Designing a minibinder against the edge strand and flanking helices of an SDR-family oxidoreductase

The target is an NAD(P)-dependent oxidoreductase of the SDR family from Bacillales, possibly one domain of it. The site combines three surfaces. A strand, H78 to T82, offers its backbone for pairing. On one side lies a greasy patch around F70 and F76, and on the other a helix carrying A20, A21, A24 and F25. Acidic residues (D27, E28, E63, D77) dot the edges, so a binder must cover oily surface without leaving charges poorly matched. Structures and outcomes alike are computed here; none has been tested at the bench.

Target sequence: MSLKGKRVVVLGGTSGIGIAAAKAFIDESAQVIIASRSASKLSDAKVKLGGNVEGYEIDFRSEEKVADFFKKVGKFDHLVVTAGEGAMGHFSELP

The 93-residue starting binder lays its first strand (L22 to L26) along the target's strand, its helix 1 over F70 and its helix 2 over F25.

Starting binder: GRFLAPLRQILRRAAELSSPVLVLVLDGGQLRVFRLDRDTREIREIDPDSPEARRLVSAIARFILKAAKEPNESENPHFAKSPEFLRELLRRR

Predicted starting complex, target first:
């Protein structure tokens, strides 16, 4: 069975591998939420993904903005983090 | 494993409001999957081939295979320059 009934958050889901992952999850019937620091990237990505995706601004360097983002998103099942959104570049330093 | 402060903030907030079952980290040359325990807030790395992760990983792999067949360079710059790990994953599928 696909991802039907699952809510999947894709941080950096506006370009590169992130938007590709978002599209794949939409094709598997997931409810997809994308996030970016850029309102224009969110707008462009919603068009590319067919307009039925939620998108919210986030600033990964601000605890308050991260908390606000997750409050807006509500409950979700899976989180996908992709490189390319500044603060997310720190993943290359993980052990 | 250890996490940088921005990732820890994200996961801490996720655990406070809605715990994901799985967290996928995609960084060019690496795919890592973590499980977040909602009650203890422990983060444990798990095998991408595990039954828990298979649906999410398979969904991404299928899309990557589609993109490889008909690439659009302006829309898939990372795929055209995909690290050997992603190409090897596609061969396994």
């Amino acid at each position: 069975m696909s991802l039907k009934g699952k809510r999947v958050v894709v941080l950096g889901g506006t370009s590169g591998i992130g938007i590709a992952a978002a599209k794949a999850f939409i094709d598997e019937s997931a409810q997809v939420i994308i996030a970016s620091r850029s309102a224009s990237k969110l707008s462009d990505a919603k068009v590319k993904l067919g307009g039925n995706v939620e998108g919210y601004e986030i600033d990964f360097r601000s605890e308050e903005k991260v908390a606000d983002f997750f409050k807006k998103v509500g409950k979700f099942d899976h989180l996908v983090v992709t490189a390319g959104e500044g603060a997310m570049g720190h993943f290359s330093e993980l052990p | 494993g250890r996490f940088l402060a921005p990732l820890r903030q994200i996961l801490r907030r996720a655990a406070e409001l809605s715990s994901p079952v799985l967290v996928l980290v995609l960084d060019g040359g690496q795919l890592r999957v973590f499980r977040l325990d909602r009650d203890t807030r422990e983060i444990r790395e798990i095998d991408p081939d595990s039954p828990e992760a298979r649906r999410l990983v398979s969904a991404i792999a299928r899309f990557i295979l589609k993109a490889a067949k008909e690439p659009n360079e302006s829309e898939n710059p990372h795929f055209a320059k995909s690290p050997e790990f992603l190409r090897e994953l596609l061969r396994r599928r």

The first variant carries three swaps: V21G in the loop before strand 1, L26F in that strand and R55H at the start of helix 2. Predicted affinity for the V21G, L26F, R55H variant goes up, and it becomes the best design so far. V21 leans on the target's H78, whereas G21 pairs backbone to backbone with D77. F26 keeps the contacts of L26 with I17, V80 and T82, and position 55 touches little either way. The contacts do not say which swap matters.

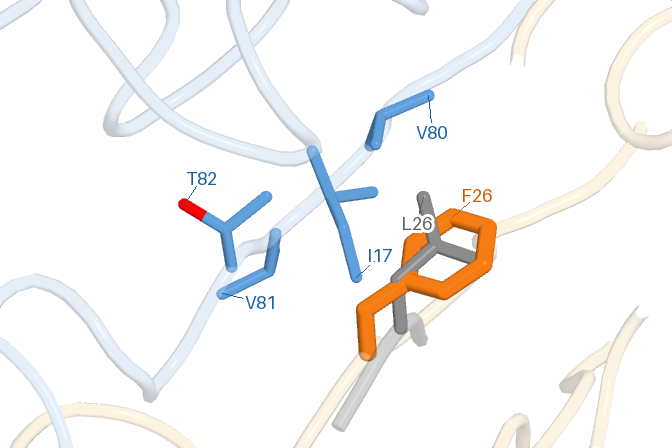
V21G, L26F, R55H variant, close-up of L26F near target I17, V80, V81 and T82, with the old side chain gray, the new one orange and the target blue. Each close-up shows one of several predicted models, with close polar atoms joined by dashes; the text follows the consensus of the predictions, so the two can differ.

Next comes I10D, alone, in the middle of helix 1. Per the model, I10D probably lowers affinity for the target, and the swap is dropped. I10 sits among the target's L11, F60, V66, F70 and M88; D10 only grazes E63 and A67. The likely reason is charge: an acid gives up oily contact and ends up near another acid.

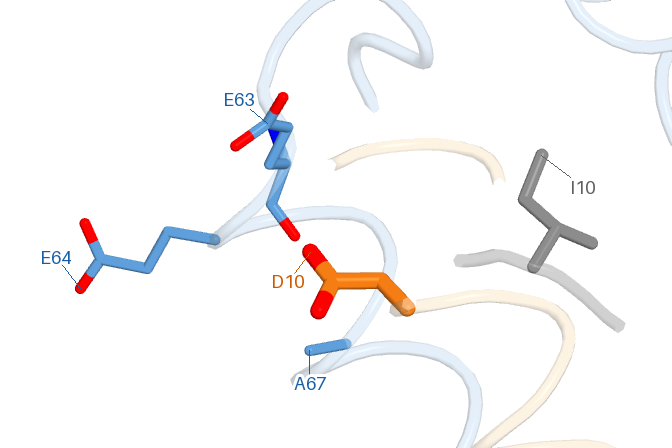
I10D, with the old binder laid onto the new pose, near target E63, E64 and A67.

Another variant combines F26L in strand 1, I43V in strand 3 and F63L in helix 2. Set against the best design so far, its predicted binding is indistinguishable, so the best stays as it was. L26 holds the same neighbors as F26, and position 43 has no steady contact with the target. F63 rests on A24 and D27, while L63 moves to E28. The swaps exchange one oily side chain for another, which may be why little changes.

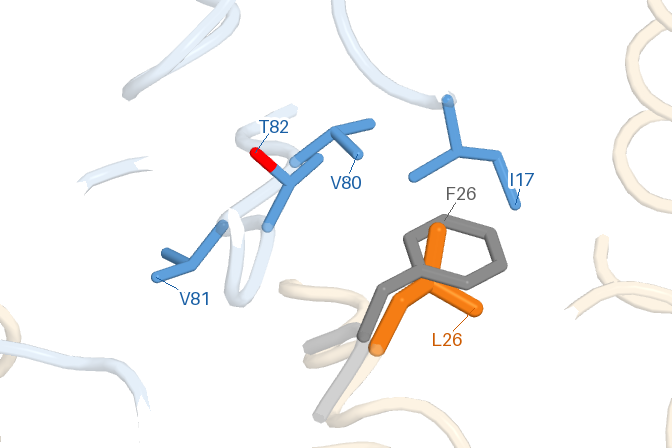
F26L near target I17, V80, V81 and T82.

S18Q, in the loop after helix 1, is paired with I43P in strand 3. Compared with the best design so far, the model rates this variant worse, and it is not kept. Yet Q18 gains contacts, touching F76 and D77 and hydrogen-bonding through its side chain to the backbone of F76, where S18 only brushes K75. The interface does not explain the loss. Proline fits poorly in strands, so P43 may disturb the binder itself, though the pair cannot be separated.

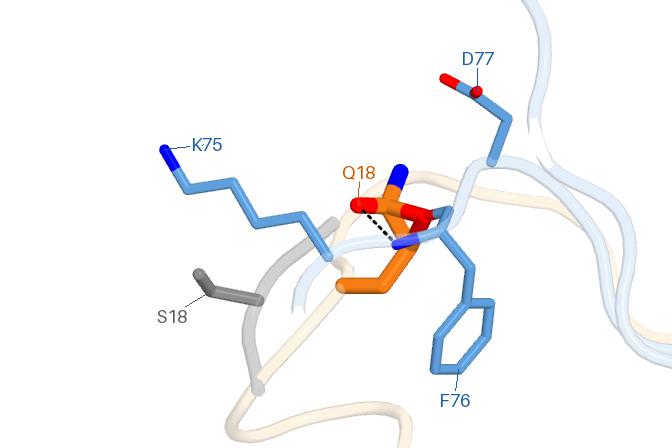
S18Q near target K75, F76 and D77.

The next variant has L56M in helix 2 and F85M in helix 4. Predicted affinity for the L56M, F85M variant stays about the same, and the best design so far is unchanged. M56 keeps F25 and H78 but loses L3, and M85 loses the contact F85 has with I17. Methionine is still oily, which probably softens both changes.

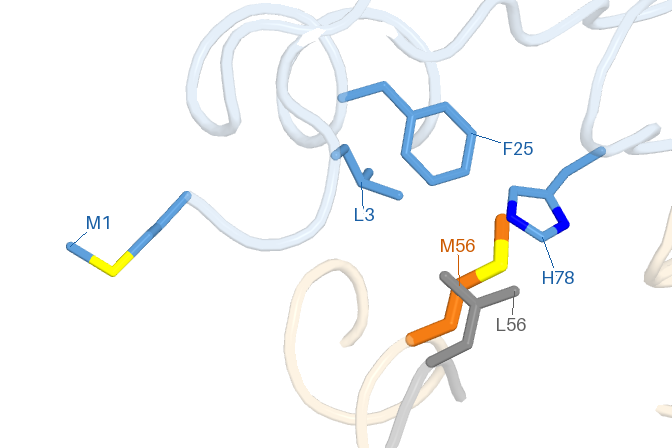
L56M near target M1, L3, F25 and H78.

F63M is tried by itself, further along helix 2. Per the model, F63M probably does not alter affinity for the target, and F63 stays. Both side chains rest on A24; the phenylalanine also reaches D27, the methionine E28. This spot seems to accept either flexible or aromatic oily side chains.

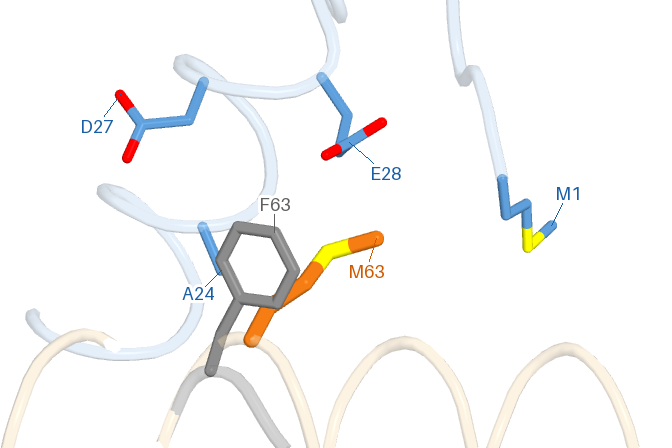
F63M near target M1, A24, D27 and E28.

L7Y, also alone, sits near the start of helix 1. The variant is set against the best design so far, and its predicted binding is found to be about equal, so L7 remains. Y7 keeps V81, M88 and F91 and adds a side-chain hydrogen bond to the backbone of G89. That extra bond does not register as a gain, perhaps because burying a polar group has its own cost.

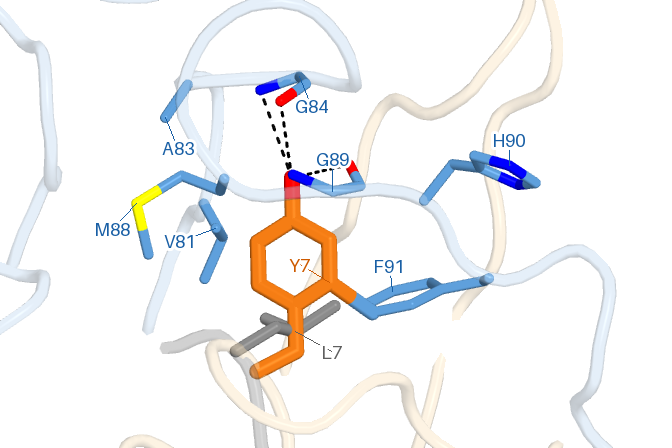
L7Y near target V81, A83, G84, M88, G89, H90 and F91.

Three swaps follow together: G1K at the front end, L24R in the middle of strand 1 and F34Y in strand 2. Against the best design so far, this variant is predicted to be far worse, and it is rejected. L24 pairs through its backbone with L79 and V81, while G1 and F34 have only marginal contact, with E93 and L94. The model reaches no trustworthy placement for the variant. A charged arginine in the strand that pairs with the target is a plausible cause, but not an isolated one.

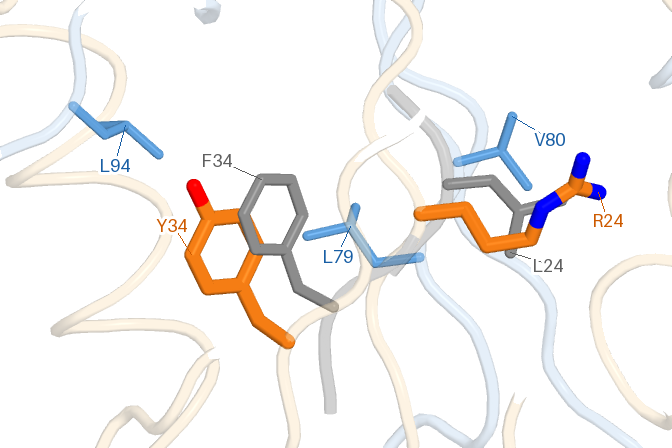
L24R and F34Y near target L79, V80 and L94.

G1D and F34M are next, joined by I64T in helix 2. Predicted affinity for the G1D, F34M, I64T variant goes down, and the best design so far stands. I64 rests on A20, which T64 only grazes, and F63 loses D27. D1 and M34 hold nothing steadily. Threonine's more polar side chain may suit A20 less well, though all three swaps share the result.

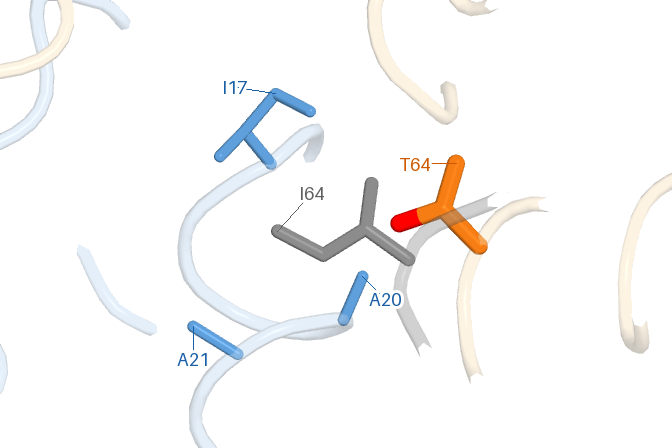
I64T near target I17, A20 and A21.

The next variant joins L24S in strand 1 with H55I in helix 2. Per the model, this pair probably lowers affinity for the target, and it is not carried forward. S24 keeps the backbone pairing with L79 and V81, and I55 newly reaches M1 and L3, but F26 loses V80 and F63 loses D27. Serine offers less oily surface than leucine, which may outweigh the contacts gained at position 55.

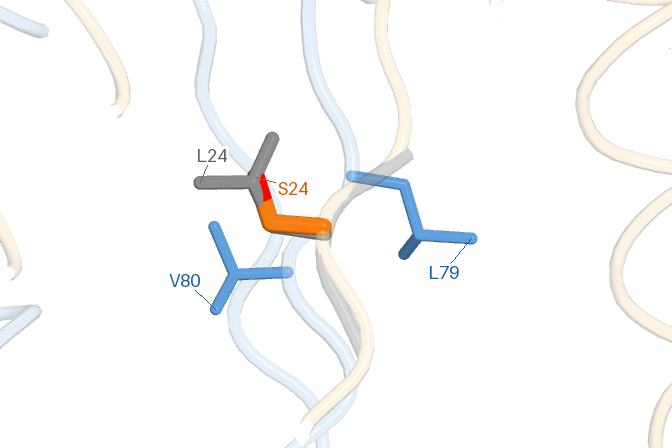
L24S near target L79 and V80.

I10R returns to the middle of helix 1, together with F34E in strand 2. Set against the best design so far, the variant's predicted binding is far inferior, and I10 and F34 stay. I10 has its oily surroundings of L11, F60, V66, F70 and M88; for R10 the model finds no placement it can stand behind. A charge in that greasy setting is the likely problem, with E34 a possible contributor.

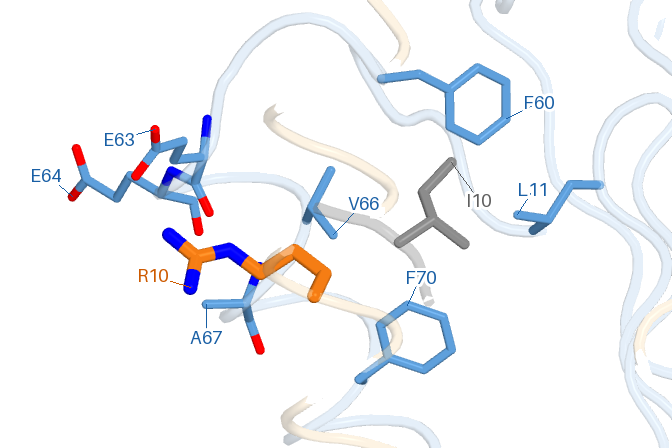
I10R, with the variant laid onto the earlier design's pose, near target L11, F60, E63, E64, V66, A67 and F70.

Another triple has F26W in strand 1 and L56N and A67G in helix 2. Compared with the best design so far, it is predicted to be far worse, and it goes no further. F26 covers I17, V80 and T82, L56 covers L3, F25 and H78, and A67 only skims A20. The variant has no reliable modelled pose. Polar asparagine is a poor match for L56's oily neighbors, but the bulkier W26 and the glycine cannot be ruled out.

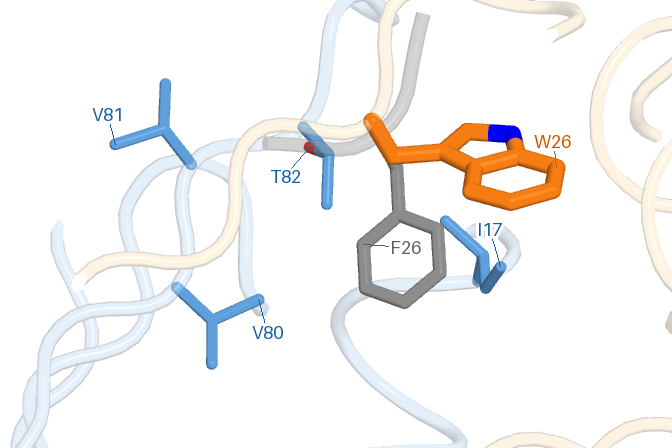
F26W near target I17, V80, V81 and T82.

V23F in strand 1, F34L in strand 2 and I60T in helix 2 are tried together. Predicted affinity for the V23F, F34L, I60T variant goes down sharply, and the best design so far is kept. V23 leans on L79, and I60 on A21 and F25; the variant's own contacts are too uncertain to read. Threonine is more polar than isoleucine beside F25, which may contribute.

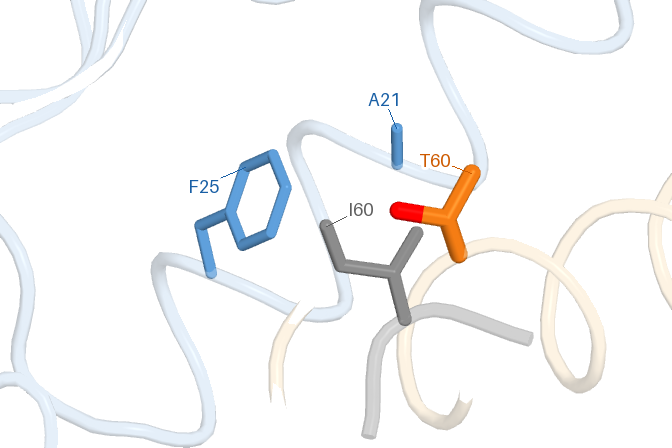
I60T near target A21 and F25.

L22F in strand 1 comes with L56Q in helix 2. Per the model, L22F and L56Q together probably lower affinity for the target, and neither is adopted. L22 makes backbone hydrogen bonds to H78 and L79, and L56 touches L3, F25 and H78. No dependable pose shows what replaces them. A polar glutamine in L56's oily spot is a reasonable suspect.

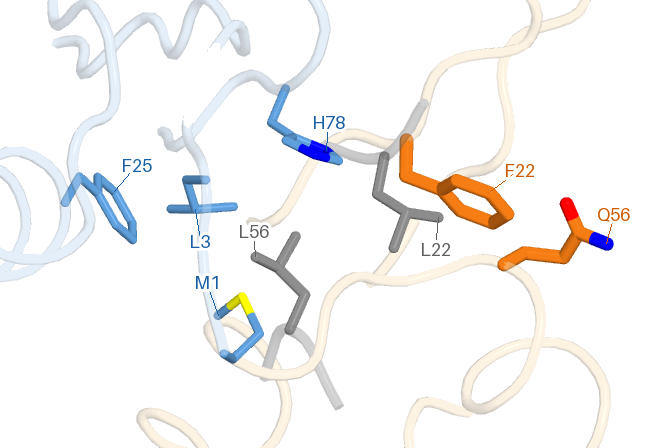
L22F and L56Q near target M1, L3, F25 and H78.

Helix 2 is changed twice in the next variant, with L56R and I64A. It is set against the best design so far, and its predicted binding is found to be far inferior, so both original residues stay. L56 has L3, F25 and H78, and I64 has A20; the variant's placement is again unreliable. Arginine brings charge to an oily spot and alanine gives up bulk, so either could be at fault.

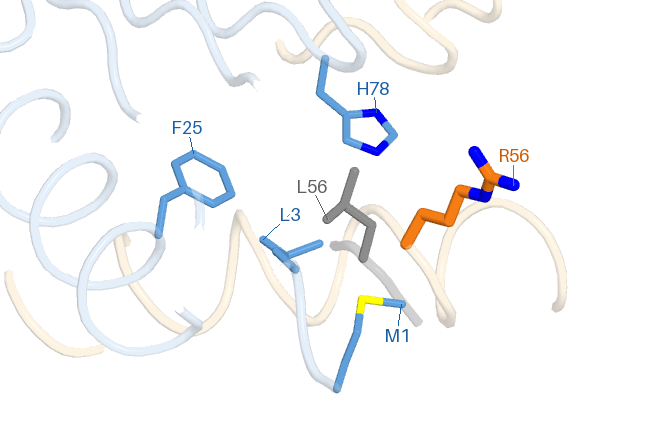
L56R, with the variant laid onto the earlier design's pose, near target M1, L3, F25 and H78.

S82T is a lone swap in helix 4. Against the best design so far, it is predicted to be better, and it is carried forward. Both side chains touch the target's I17. Threonine adds one methyl group, which probably gives I17 a little more oily surface.

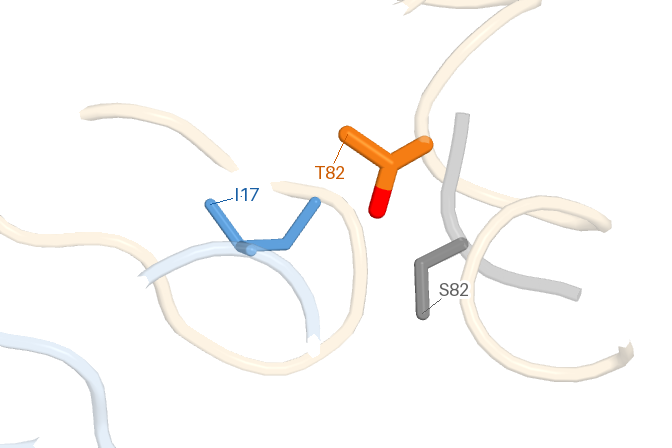
S82T near target I17.

Two strand 1 swaps come next, L24F and D27R. Predicted affinity for the L24F, D27R variant goes up, and it becomes the best design so far. F24 keeps the backbone pairing with L79 and V81 and adds F25, H78 and V80. R27 keeps F91 and adds A83, while H55 now hydrogen-bonds to E28. The larger aromatic surface at 24 probably helps, though R27 may share the credit.

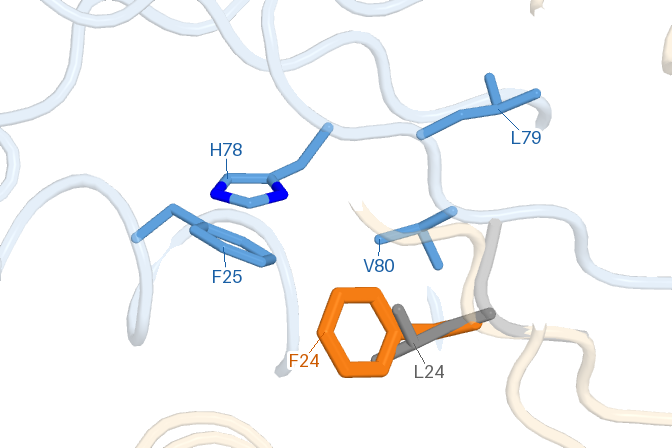
L24F near target F25, H78, L79 and V80.

F24L reverses one of those swaps, alongside E73V in helix 3. Per the model, F24L with E73V probably lowers affinity for the target, and F24 and E73 stay. L24 keeps only the backbone pairing and loses F25, H78 and V80; elsewhere H55 loses E28 and I64 loses A20. E73 merely skims G16, and V73 has no steady contact. The lost aromatic surface is the likelier reason.

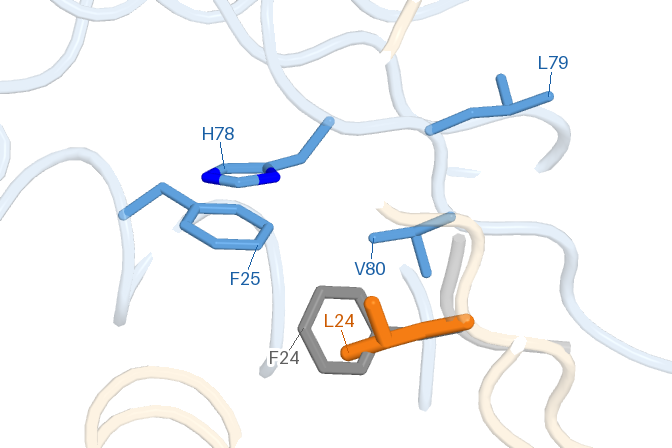
F24L near target F25, H78, L79 and V80.

The next variant carries L17V at the end of helix 1, S18M in the loop after it and A59V in helix 2. Set against the best design so far, its predicted binding is superior, and it takes over as the best. V17 adds G74 and F76 to L17's contact with F70, M18 adds H78 to S18's contact with F76, and V59 settles on A24 and E28, which A59 only brushes. R13 also forms a salt bridge with E63. More oily contact is a fair explanation, but the three swaps are not separated.

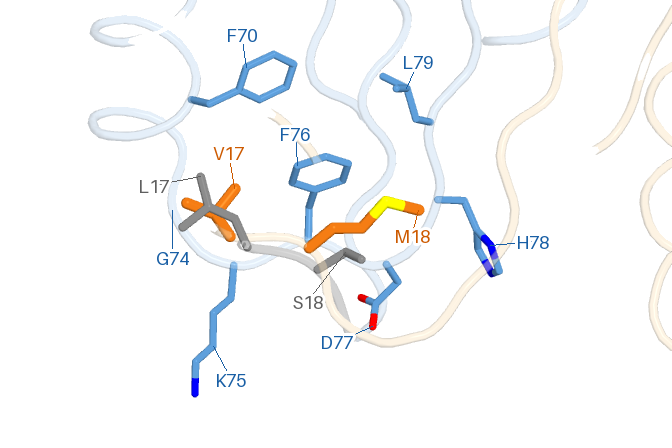
L17V and S18M near target F70, G74, K75, F76, D77, H78 and L79.

That variant is the overall best, predicted to be far better than the starting binder.

Final binder: GRFLAPLRQILRRAAEVMSPGLVFVFRGGQLRVFRLDRDTREIREIDPDSPEARHLVSVIARFILKAAKEPNESENPHFAKTPEFLRELLRRR

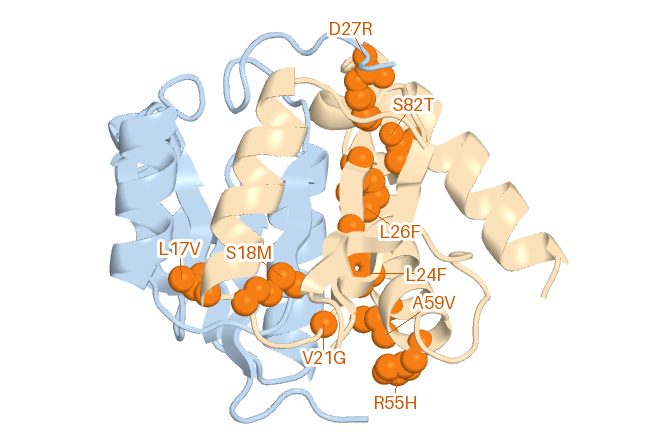
The whole final complex, with the target pale blue, the binder pale orange and the side chains that differ from the start shown as orange spheres.

Taken together, the predictions favor a binder that pairs its strand 1 with the target's H78 to A83 and covers the greasy ground on both sides. At binder position 24 they favor phenylalanine over leucine, with serine and arginine also faring badly, though always in company with other swaps. Position 26 appears to accept phenylalanine or leucine; tryptophan appears only in a failing triple.

In helix 1, position 10 should stay oily: aspartate alone is predicted to hurt, and arginine fares far worse in a pair. Position 7 tolerates leucine or tyrosine. Valine at 17 and methionine at 18 suit the F70 and F76 side in the final design, where R13 also meets E63 with opposite charge.

In helix 2, position 56 faces F25 and H78 and seems to want leucine or methionine; every variant with asparagine, glutamine or arginine there is predicted to lose, though none tests the swap alone. Position 63 accepts phenylalanine or methionine, and probably leucine. Isoleucine at 60 and 64 is the safer choice, and valine at 59 looks useful. In helix 4, threonine at 82 is favored over serine by a clean single swap. Above all, the predictions advise against putting charged or strongly polar side chains where the target offers only oily surface.